Substitutions in a minibinder against an SMI1/KNR4 family protein

The target is an SMI1/KNR4 family protein from Pectobacteriaceae.

Target sequence: MNMITKEDFNKWFMERDSFELNEKKSSLIFSHIQTELGVVLSSELKDFILLSDDQDIAPKRGSDSCLAKYDQGNRIVLIDVLFCSEGIVHYTKMLTKERGNGRCLLVIGADYDENGDAYIVYDLDSESSTYRHVFHWRYHSDPLSVGDGLGFLAPSLKEFLLSPSSREEL

Starting binder sequence: DDDEYEEELEEVKNMSREELVEELEKKKEEIEELEAKIEDALDSDDLSEDEEEQLEENYKRAQELKFIYRQIYRLLAK

Predicted complex (target, then binder):
Amino acid sequence: MNMITKEDFNKWFMERDSFELNEKKSSLIFSHIQTELGVVLSSELKDFILLSDDQDIAPKRGSDSCLAKYDQGNRIVLIDVLFCSEGIVHYTKMLTKERGNGRCLLVIGADYDENGDAYIVYDLDSESSTYRHVFHWRYHSDPLSVGDGLGFLAPSLKEFLLSPSSREEL
Amino acid sequence: DDDEYEEELEEVKNMSREELVEELEKKKEEIEELEAKIEDALDSDDLSEDEEEQLEENYKRAQELKFIYRQIYRLLAK
Repeated sequence: MNMITKEDFNKWFMERDSFELNEKKSSLIFSHIQTELGVVLSSELKDFILLSDDQDIAPKRGSDSCLAKYDQGNRIVLIDVLFCSEGIVHYTKMLTKERGNGRCLLVIGADYDENGDAYIVYDLDSESSTYRHVFHWRYHSDPLSVGDGLGFLAPSLKEFLLSPSSREEL
Repeated sequence: DDDEYEEELEEVKNMSREELVEELEKKKEEIEELEAKIEDALDSDDLSEDEEEQLEENYKRAQELKFIYRQIYRLLAK
């Protein structure tokens, strides 16, 4: 297992430069997410939250584009934000209520799409063949199925953090 | 609970700019009060079952308020 490191955030802007989390507060954050969403966090997602100091992060200029792989064709996705824990909980509950979320998918971010809200989701179903994969989930009427409503972005959160590039490089 | 939180978010969307400024300060004060209680609880190693439940409730509420605070801030930035 390749652990997330501080260097994996080199393409991302963080508003806070100092890390404020300690062991007791991080345990509270993890317990909160798990209780509110009925999930078990991966060690990878825990590391992400700790190393981002539990804040929203955004791609640096020039490195905001990812390629999402769908069955009918690839799409360029412009990453808007990856959420801190409060956003993860809020948006995961909202999408579950509005669209149904019969898979253990957490909403960990959003793309920039003025025509509809589309999301970056992370598979926390430990029994799934796509456990810890990162997907793009388009808003409209799309099912939660890999290749159709879920466009593959990365096989892990670490790989996803390293993936953004300029549009030209895609 | 969740219904009250959802009503708060809807109310914020309908506020005037003057109301949003007042609400931002109100939310900031509420967050600071809860954060102080949370930090006090985290400094203790001897929480009862009731105190741990209160900590979790305070934390959940603080997270809700922070999300609302950010929404207000974004509306004011437009």

All structures and binding effects described here are computed predictions, not measurements.

Design 1. With D45W, K60Q and Q63Y, the predicted hold of the binder on the target loosens sharply. In the starting binder, loop residue D45 forms a salt bridge with target K24, while in helix 3, K60 pairs with target E36 and Q63 hydrogen-bonds to target S85. Removing these charges and adding bulky rings may disrupt that pairing, but the variant has no reliable pose to examine. The starting binder remains the current lead.

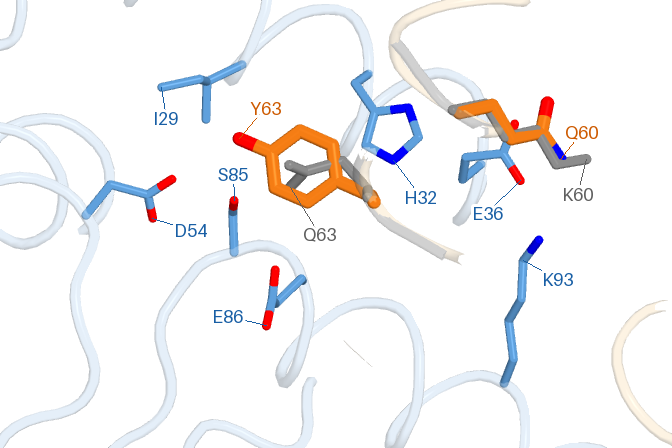
Q63Y and K60Q, overlaid on the earlier pose near target H32, E36 and S85, with old side chains gray, new ones orange and target residues blue. Throughout, dashed lines are the polar contacts of just the one model drawn; the description keeps to bonds found in a majority of the models.

Design 2. Should the binder carry E6K, E56K and K60M, its predicted affinity falls steeply. Reversing the charge at position 6 in helix 1 removes a salt bridge with target K97. M60 still rests against target H32 but cannot pair with E36, and binder D45 loses its bridge to target K24. Position 56 gives up only a faint contact with target S31, so the lost charge pairs are the likelier cause.

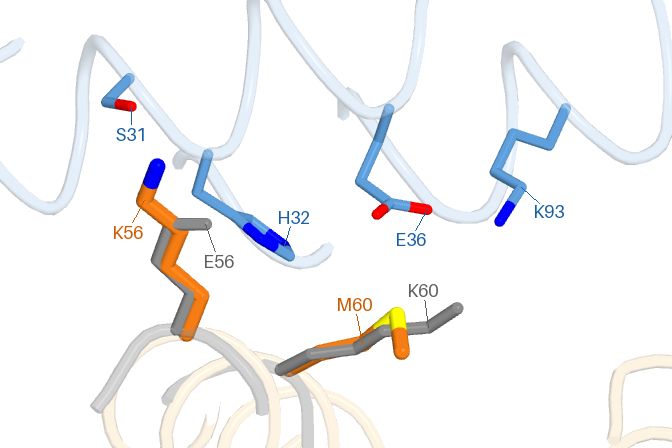
K60M and E56K with target S31, H32, E36 and K93.

Design 3. Against the current lead, the A62L/F67V variant is predicted to bind more weakly. In helix 3, F67 lies against target H90 and Y91, whereas the smaller valine meets E86 and H90. Binder K66 gains contact with target E86, but binder Y5 leaves target H90 and binder L42 loses its backbone hydrogen bond to target K24. Position 62 has no lasting target contact in either form, and its share of the effect is unknown.

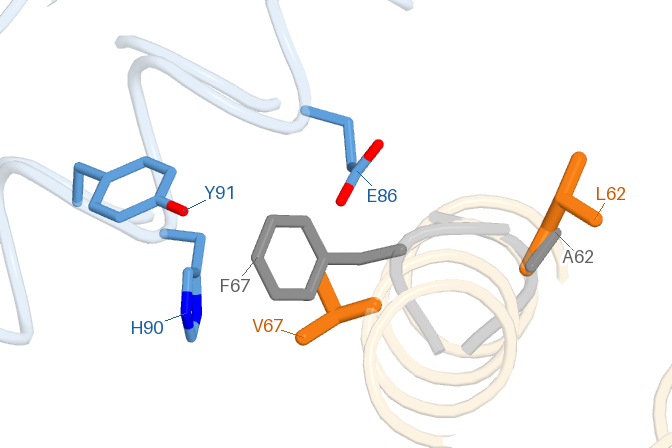
F67V and A62L with target E86, H90 and Y91.

Design 4. D43Y with Y59M is expected to weaken binding greatly. D43, in helix 2, only grazes target K24, but Y59, in helix 3, lies across target L28, I29 and H32. A flexible methionine may cover this largely nonpolar patch less well than a flat ring, although no dependable pose emerges to test the idea.

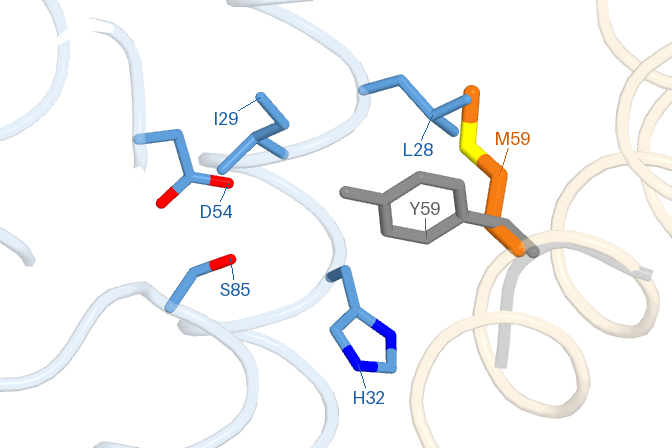
Y59M, overlaid on the earlier pose, with target L28, I29 and H32.

Design 5. With E56L and K60L, the modelled hold on the target becomes far looser. The complex cannot be placed with confidence. E56 is peripheral, whereas K60 lies along target H32 and ends at E36. Leucine offers a hydrocarbon surface without the positive tip, which suggests that packing alone is insufficient here.

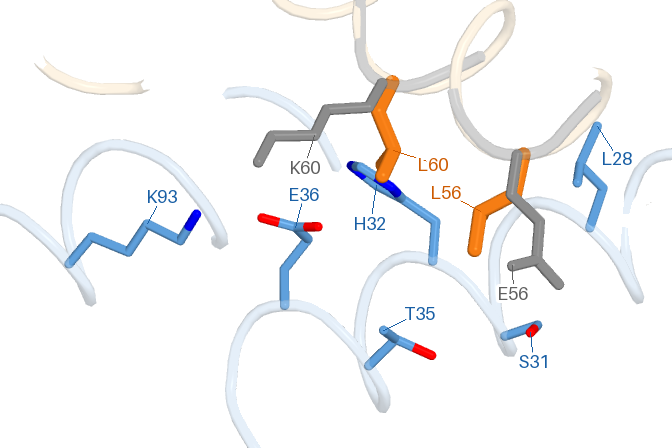
K60L and E56L, overlaid on the earlier pose, with target S31, H32 and E36.

Design 6. If the binder carries E35I and L42F, both in helix 2, its computed affinity drops substantially. F42 retains the leucine's backbone hydrogen bond to target K24 and its packing against K24, K25 and L28. Position 35 loses only a marginal contact with target K25. These contacts do not explain the drop.

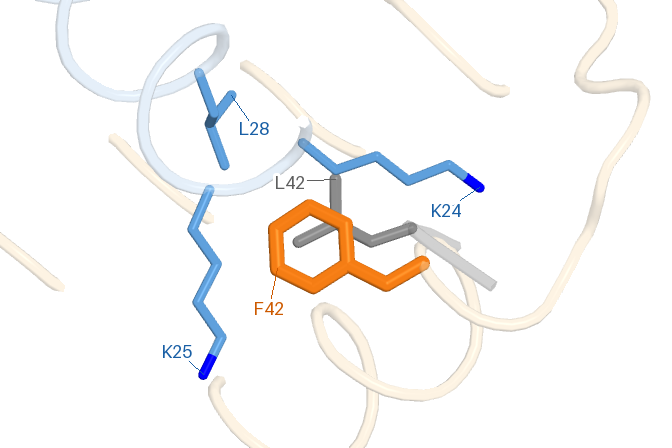
L42F with target K24, K25 and L28.

Design 7. The E56R/K60R variant and the current lead are predicted to bind about equally, so the lead is unchanged. R60 preserves the contact with target H32 and the salt bridge with E36, while R56 merely brushes target L28. Set beside the poor results of designs carrying glutamine, methionine or leucine at position 60, this points to positive charge as the useful property.

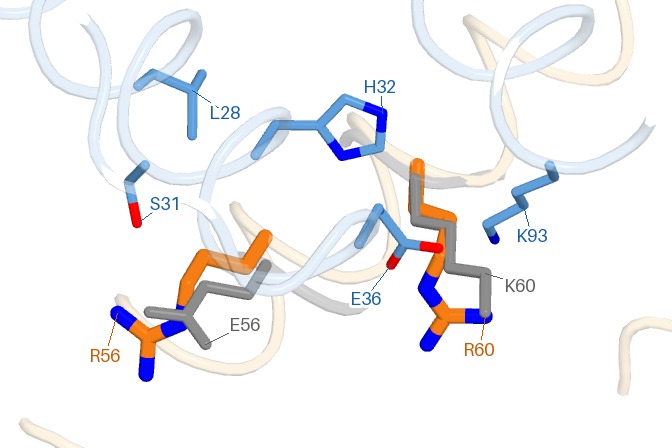
K60R and E56R with target L28, H32, E36 and K93.

Design 8. S44D with R70K is expected to improve binding greatly. In helix 3, K70 keeps the arginine's salt bridges with target D56 and E86, while loop position 44 loses its faint contact with target K24. Binder F67 now also meets target G87, and binder R74 packs against target Y112. The shorter lysine may let helix 3 settle more closely, but the two substitutions are not tested separately. Both are carried forward in the new current lead.

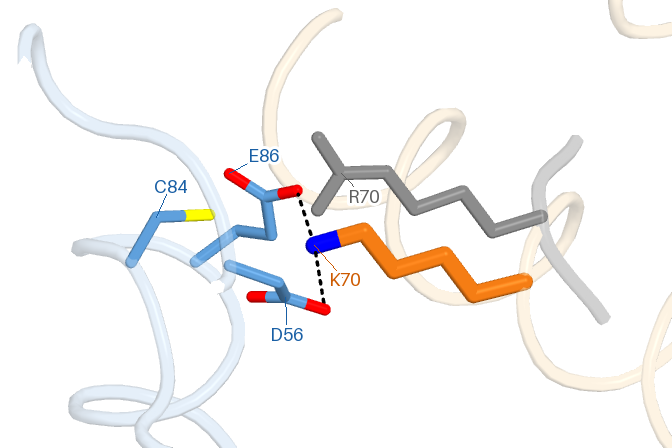
R70K with target D56, C84 and E86.

Design 9. With D45E and L55M, the predicted hold is essentially unchanged, and neither substitution is kept. M55, in helix 3, packs against target L28 as leucine does. E45 no longer forms the salt bridge with target K24, so that pair appears dispensable here. Binder D2 gains a bridge to target K93, which may compensate, although it also approaches the like-charged E36.

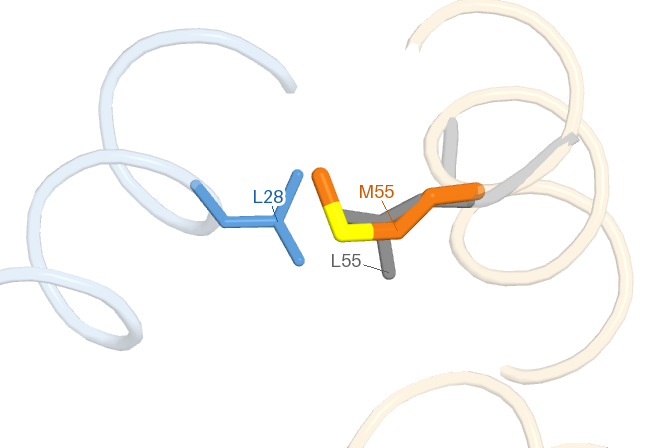
L55M with target L28.

Design 10. Should the binder carry E6G, E39R and L42F, its expected affinity falls a long way. G6 cannot form the salt bridge with target K97, and R39 in helix 2 loses the glutamate's bridge with target K25. F42 adds contact with target L28 and binder F67 with target E86, but binder R74 leaves target Y112. The added packing seemingly cannot offset the loss of acidic partners for the target's lysines.

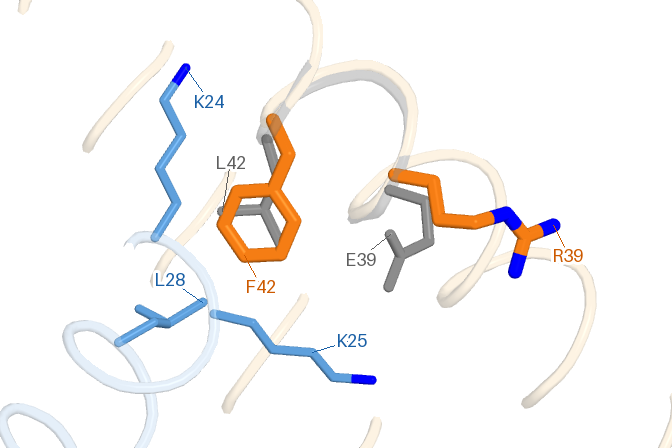
L42F and E39R with target K24, K25 and L28.

Design 11. Compared with the current lead, the L55R/R74N variant binds far more weakly in the prediction. R55 loses the leucine's contact with target L28, and the short N74, farther along helix 3, loses target Y112. The pose shifts, separating binder Q63 from target S85 and binder F67 from target G87. Positions 55 and 74 may together keep this helix seated.

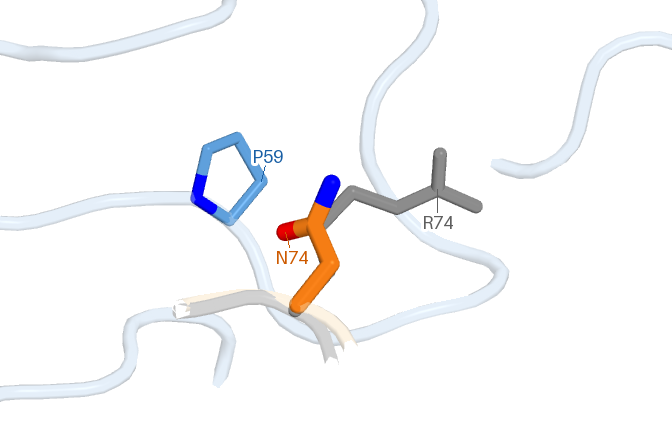
R74N near target P59, with the old binder overlaid on the new pose.

Design 12. D1S, I38V and F67V together are expected to improve binding. Position 1 stays clear of the target, and position 38 in helix 2 still only grazes target L28. V67 contacts target E86 and H90, in place of the phenylalanine's G87, H90 and Y91. F67V also appears in the less favorable design 3, so the difference may lie in the accompanying substitutions or in the D44/K70 background. All three substitutions enter the current lead.

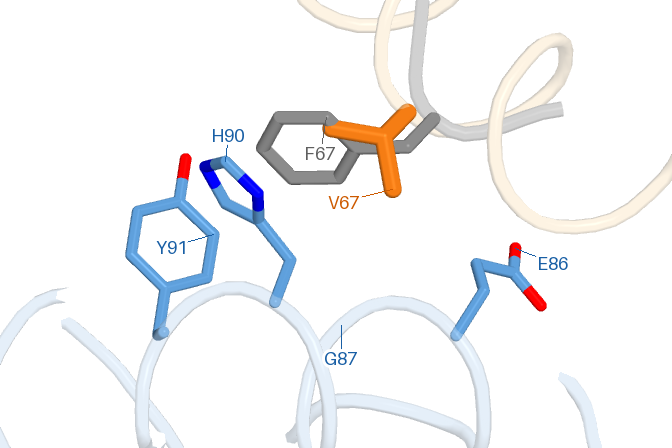
F67V with target E86, G87, H90 and Y91.

Design 13. With Y59Q and K66A, the computed hold on the target slackens markedly. No trustworthy pose is obtained. Glutamine lacks the ring that covers target L28, I29 and H32, and alanine lacks the long side chain that K66, also in helix 3, rests against target E86. Either loss could contribute.

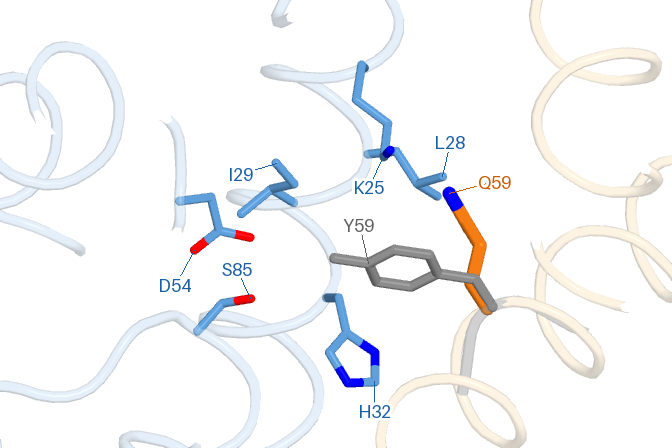
Y59Q, overlaid on the earlier pose, with target L28, I29 and H32.

Design 14. If the binder carries E6L, L42R and K70L, its predicted affinity declines severely. It adopts a different pose, with L6 brushing target R16, R42 pairing with target E168 and L70 touching target V81. The original site probably suits none of these residues: the leucines cannot pair with target K97, D56 or E86, and the arginine would bring positive charge beside target K24 and K25.

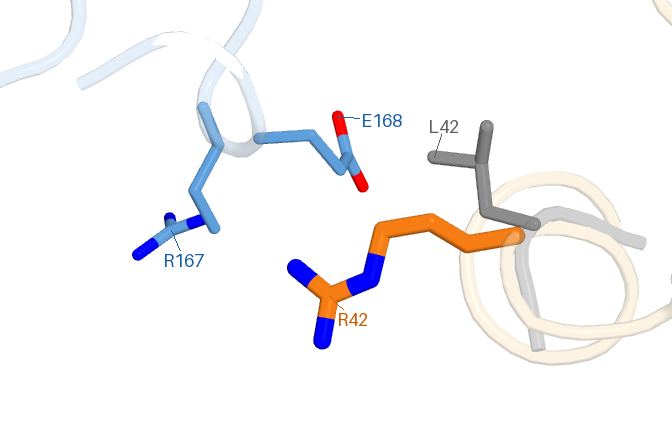
L42R with target R167 and E168, with the old binder overlaid on the new pose.

Design 15. The Y59T/K66N variant is predicted to bind much less tightly than the current lead. Its placement is uncertain. Threonine is probably too small to span target L28, I29 and H32, and the short asparagine may not reproduce the packing of K66 against target E86. Both residues are also relatively poor helix formers.

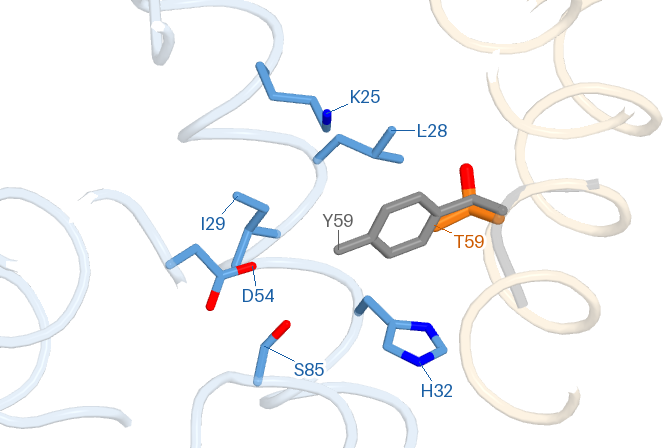
Y59T, overlaid on the earlier pose, with target L28, I29 and H32.

Design 16. E6H, Y59H and K66Y are expected to weaken binding considerably. Again no reliable pose results. Histidine keeps a ring at position 59, but a smaller and more polar one. The other substitutions remove the acidic partner of target K97 and the lysine beside target E86, so the ring's effect cannot be isolated.

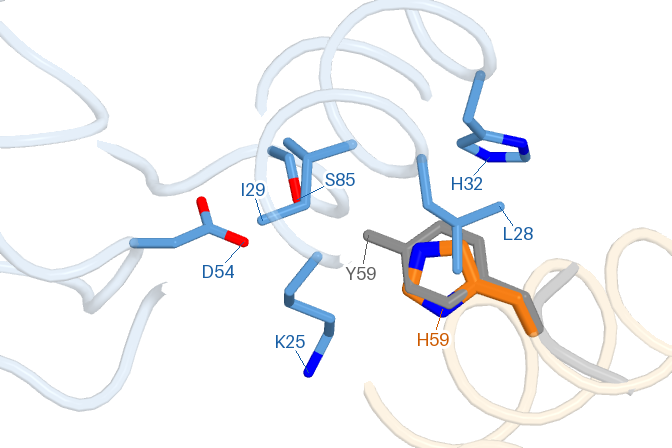
Y59H, overlaid on the earlier pose, with target L28, I29 and H32.

Design 17. With E39Q and Y59S, the modelled hold becomes much weaker. Q39 lacks the charge that pairs with target K25, and serine offers little surface to target L28, I29 and H32. As with every other replacement of Y59, the complex is poorly defined. This pattern implicates the tyrosine, although it is never changed alone.

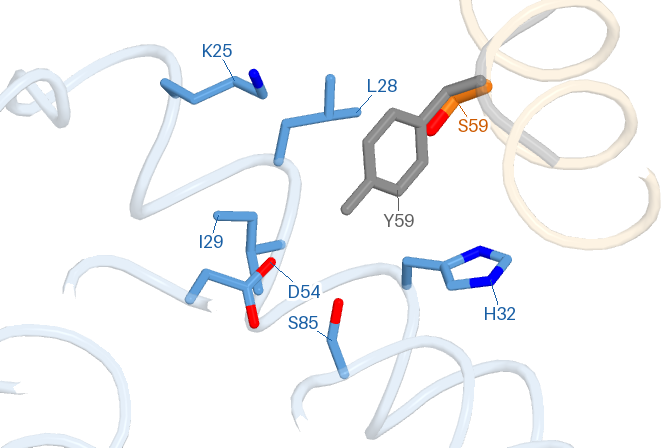
Y59S, overlaid on the earlier pose, with target L28, I29 and H32.

Design 18. Should the binder carry Y5D, L55F and Q63L, its predicted affinity falls sharply. D5, in helix 1, loses the tyrosine's hydrogen bond to target H90, and L63 loses the glutamine's bond to target S85. F55 packs more fully against target L28, and L63 touches target H32 and E86. However, the pose shifts, drawing binder Y59 away from target I29 and reducing the packing of binder K60 on target E36. The new nonpolar contacts appear to be a poor exchange for the hydrogen bonds.

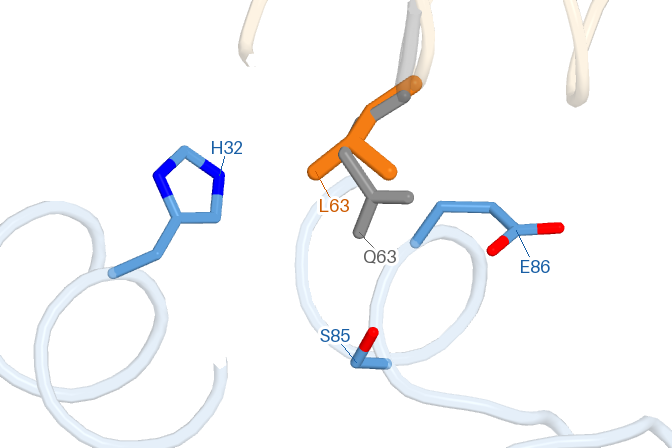
Q63L with target H32, S85 and E86.

The best design overall is design 12, which differs from the start by D1S, I38V, S44D, F67V and R70K. It is predicted to bind far better than the starting binder, with a confidently modelled interface.

Final binder sequence: SDDEYEEELEEVKNMSREELVEELEKKKEEIEELEAKVEDALDDDDLSEDEEEQLEENYKRAQELKVIYKQIYRLLAK

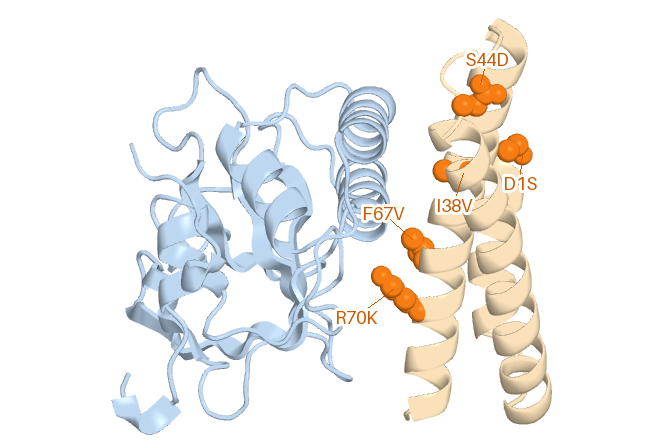
The whole final complex, with the target pale blue, the binder pale orange and side chains that differ from the start as orange spheres.

The predictions favor a binder whose helix 3 combines packing with matched charges, although each position's role is inferred from grouped substitutions. They favor tyrosine at 59 over target L28, I29 and H32, a positive residue at 60 facing target E36, and glutamine at 63 for the hydrogen bond to target S85. Farther along, the best design uses K66 against target E86, a compact valine at 67 against target E86 and H90, lysine at 70 to pair with target D56 and E86, and a long arginine at 74 to reach target Y91 and Y112.

Around this helix, the predictions favor acidic residues at 6 and 39 for target K97 and K25, tyrosine at 5 for target H90, and leucine at 42 against target K24, K25 and L28. Glutamate at 45 with methionine at 55 is tolerated. The predictions argue against replacing Y59, neutralizing positions 60 or 70, removing or reversing the charges at 6 and 39, placing phenylalanine or arginine at 42, and trading polar contacts for hydrophobic bulk.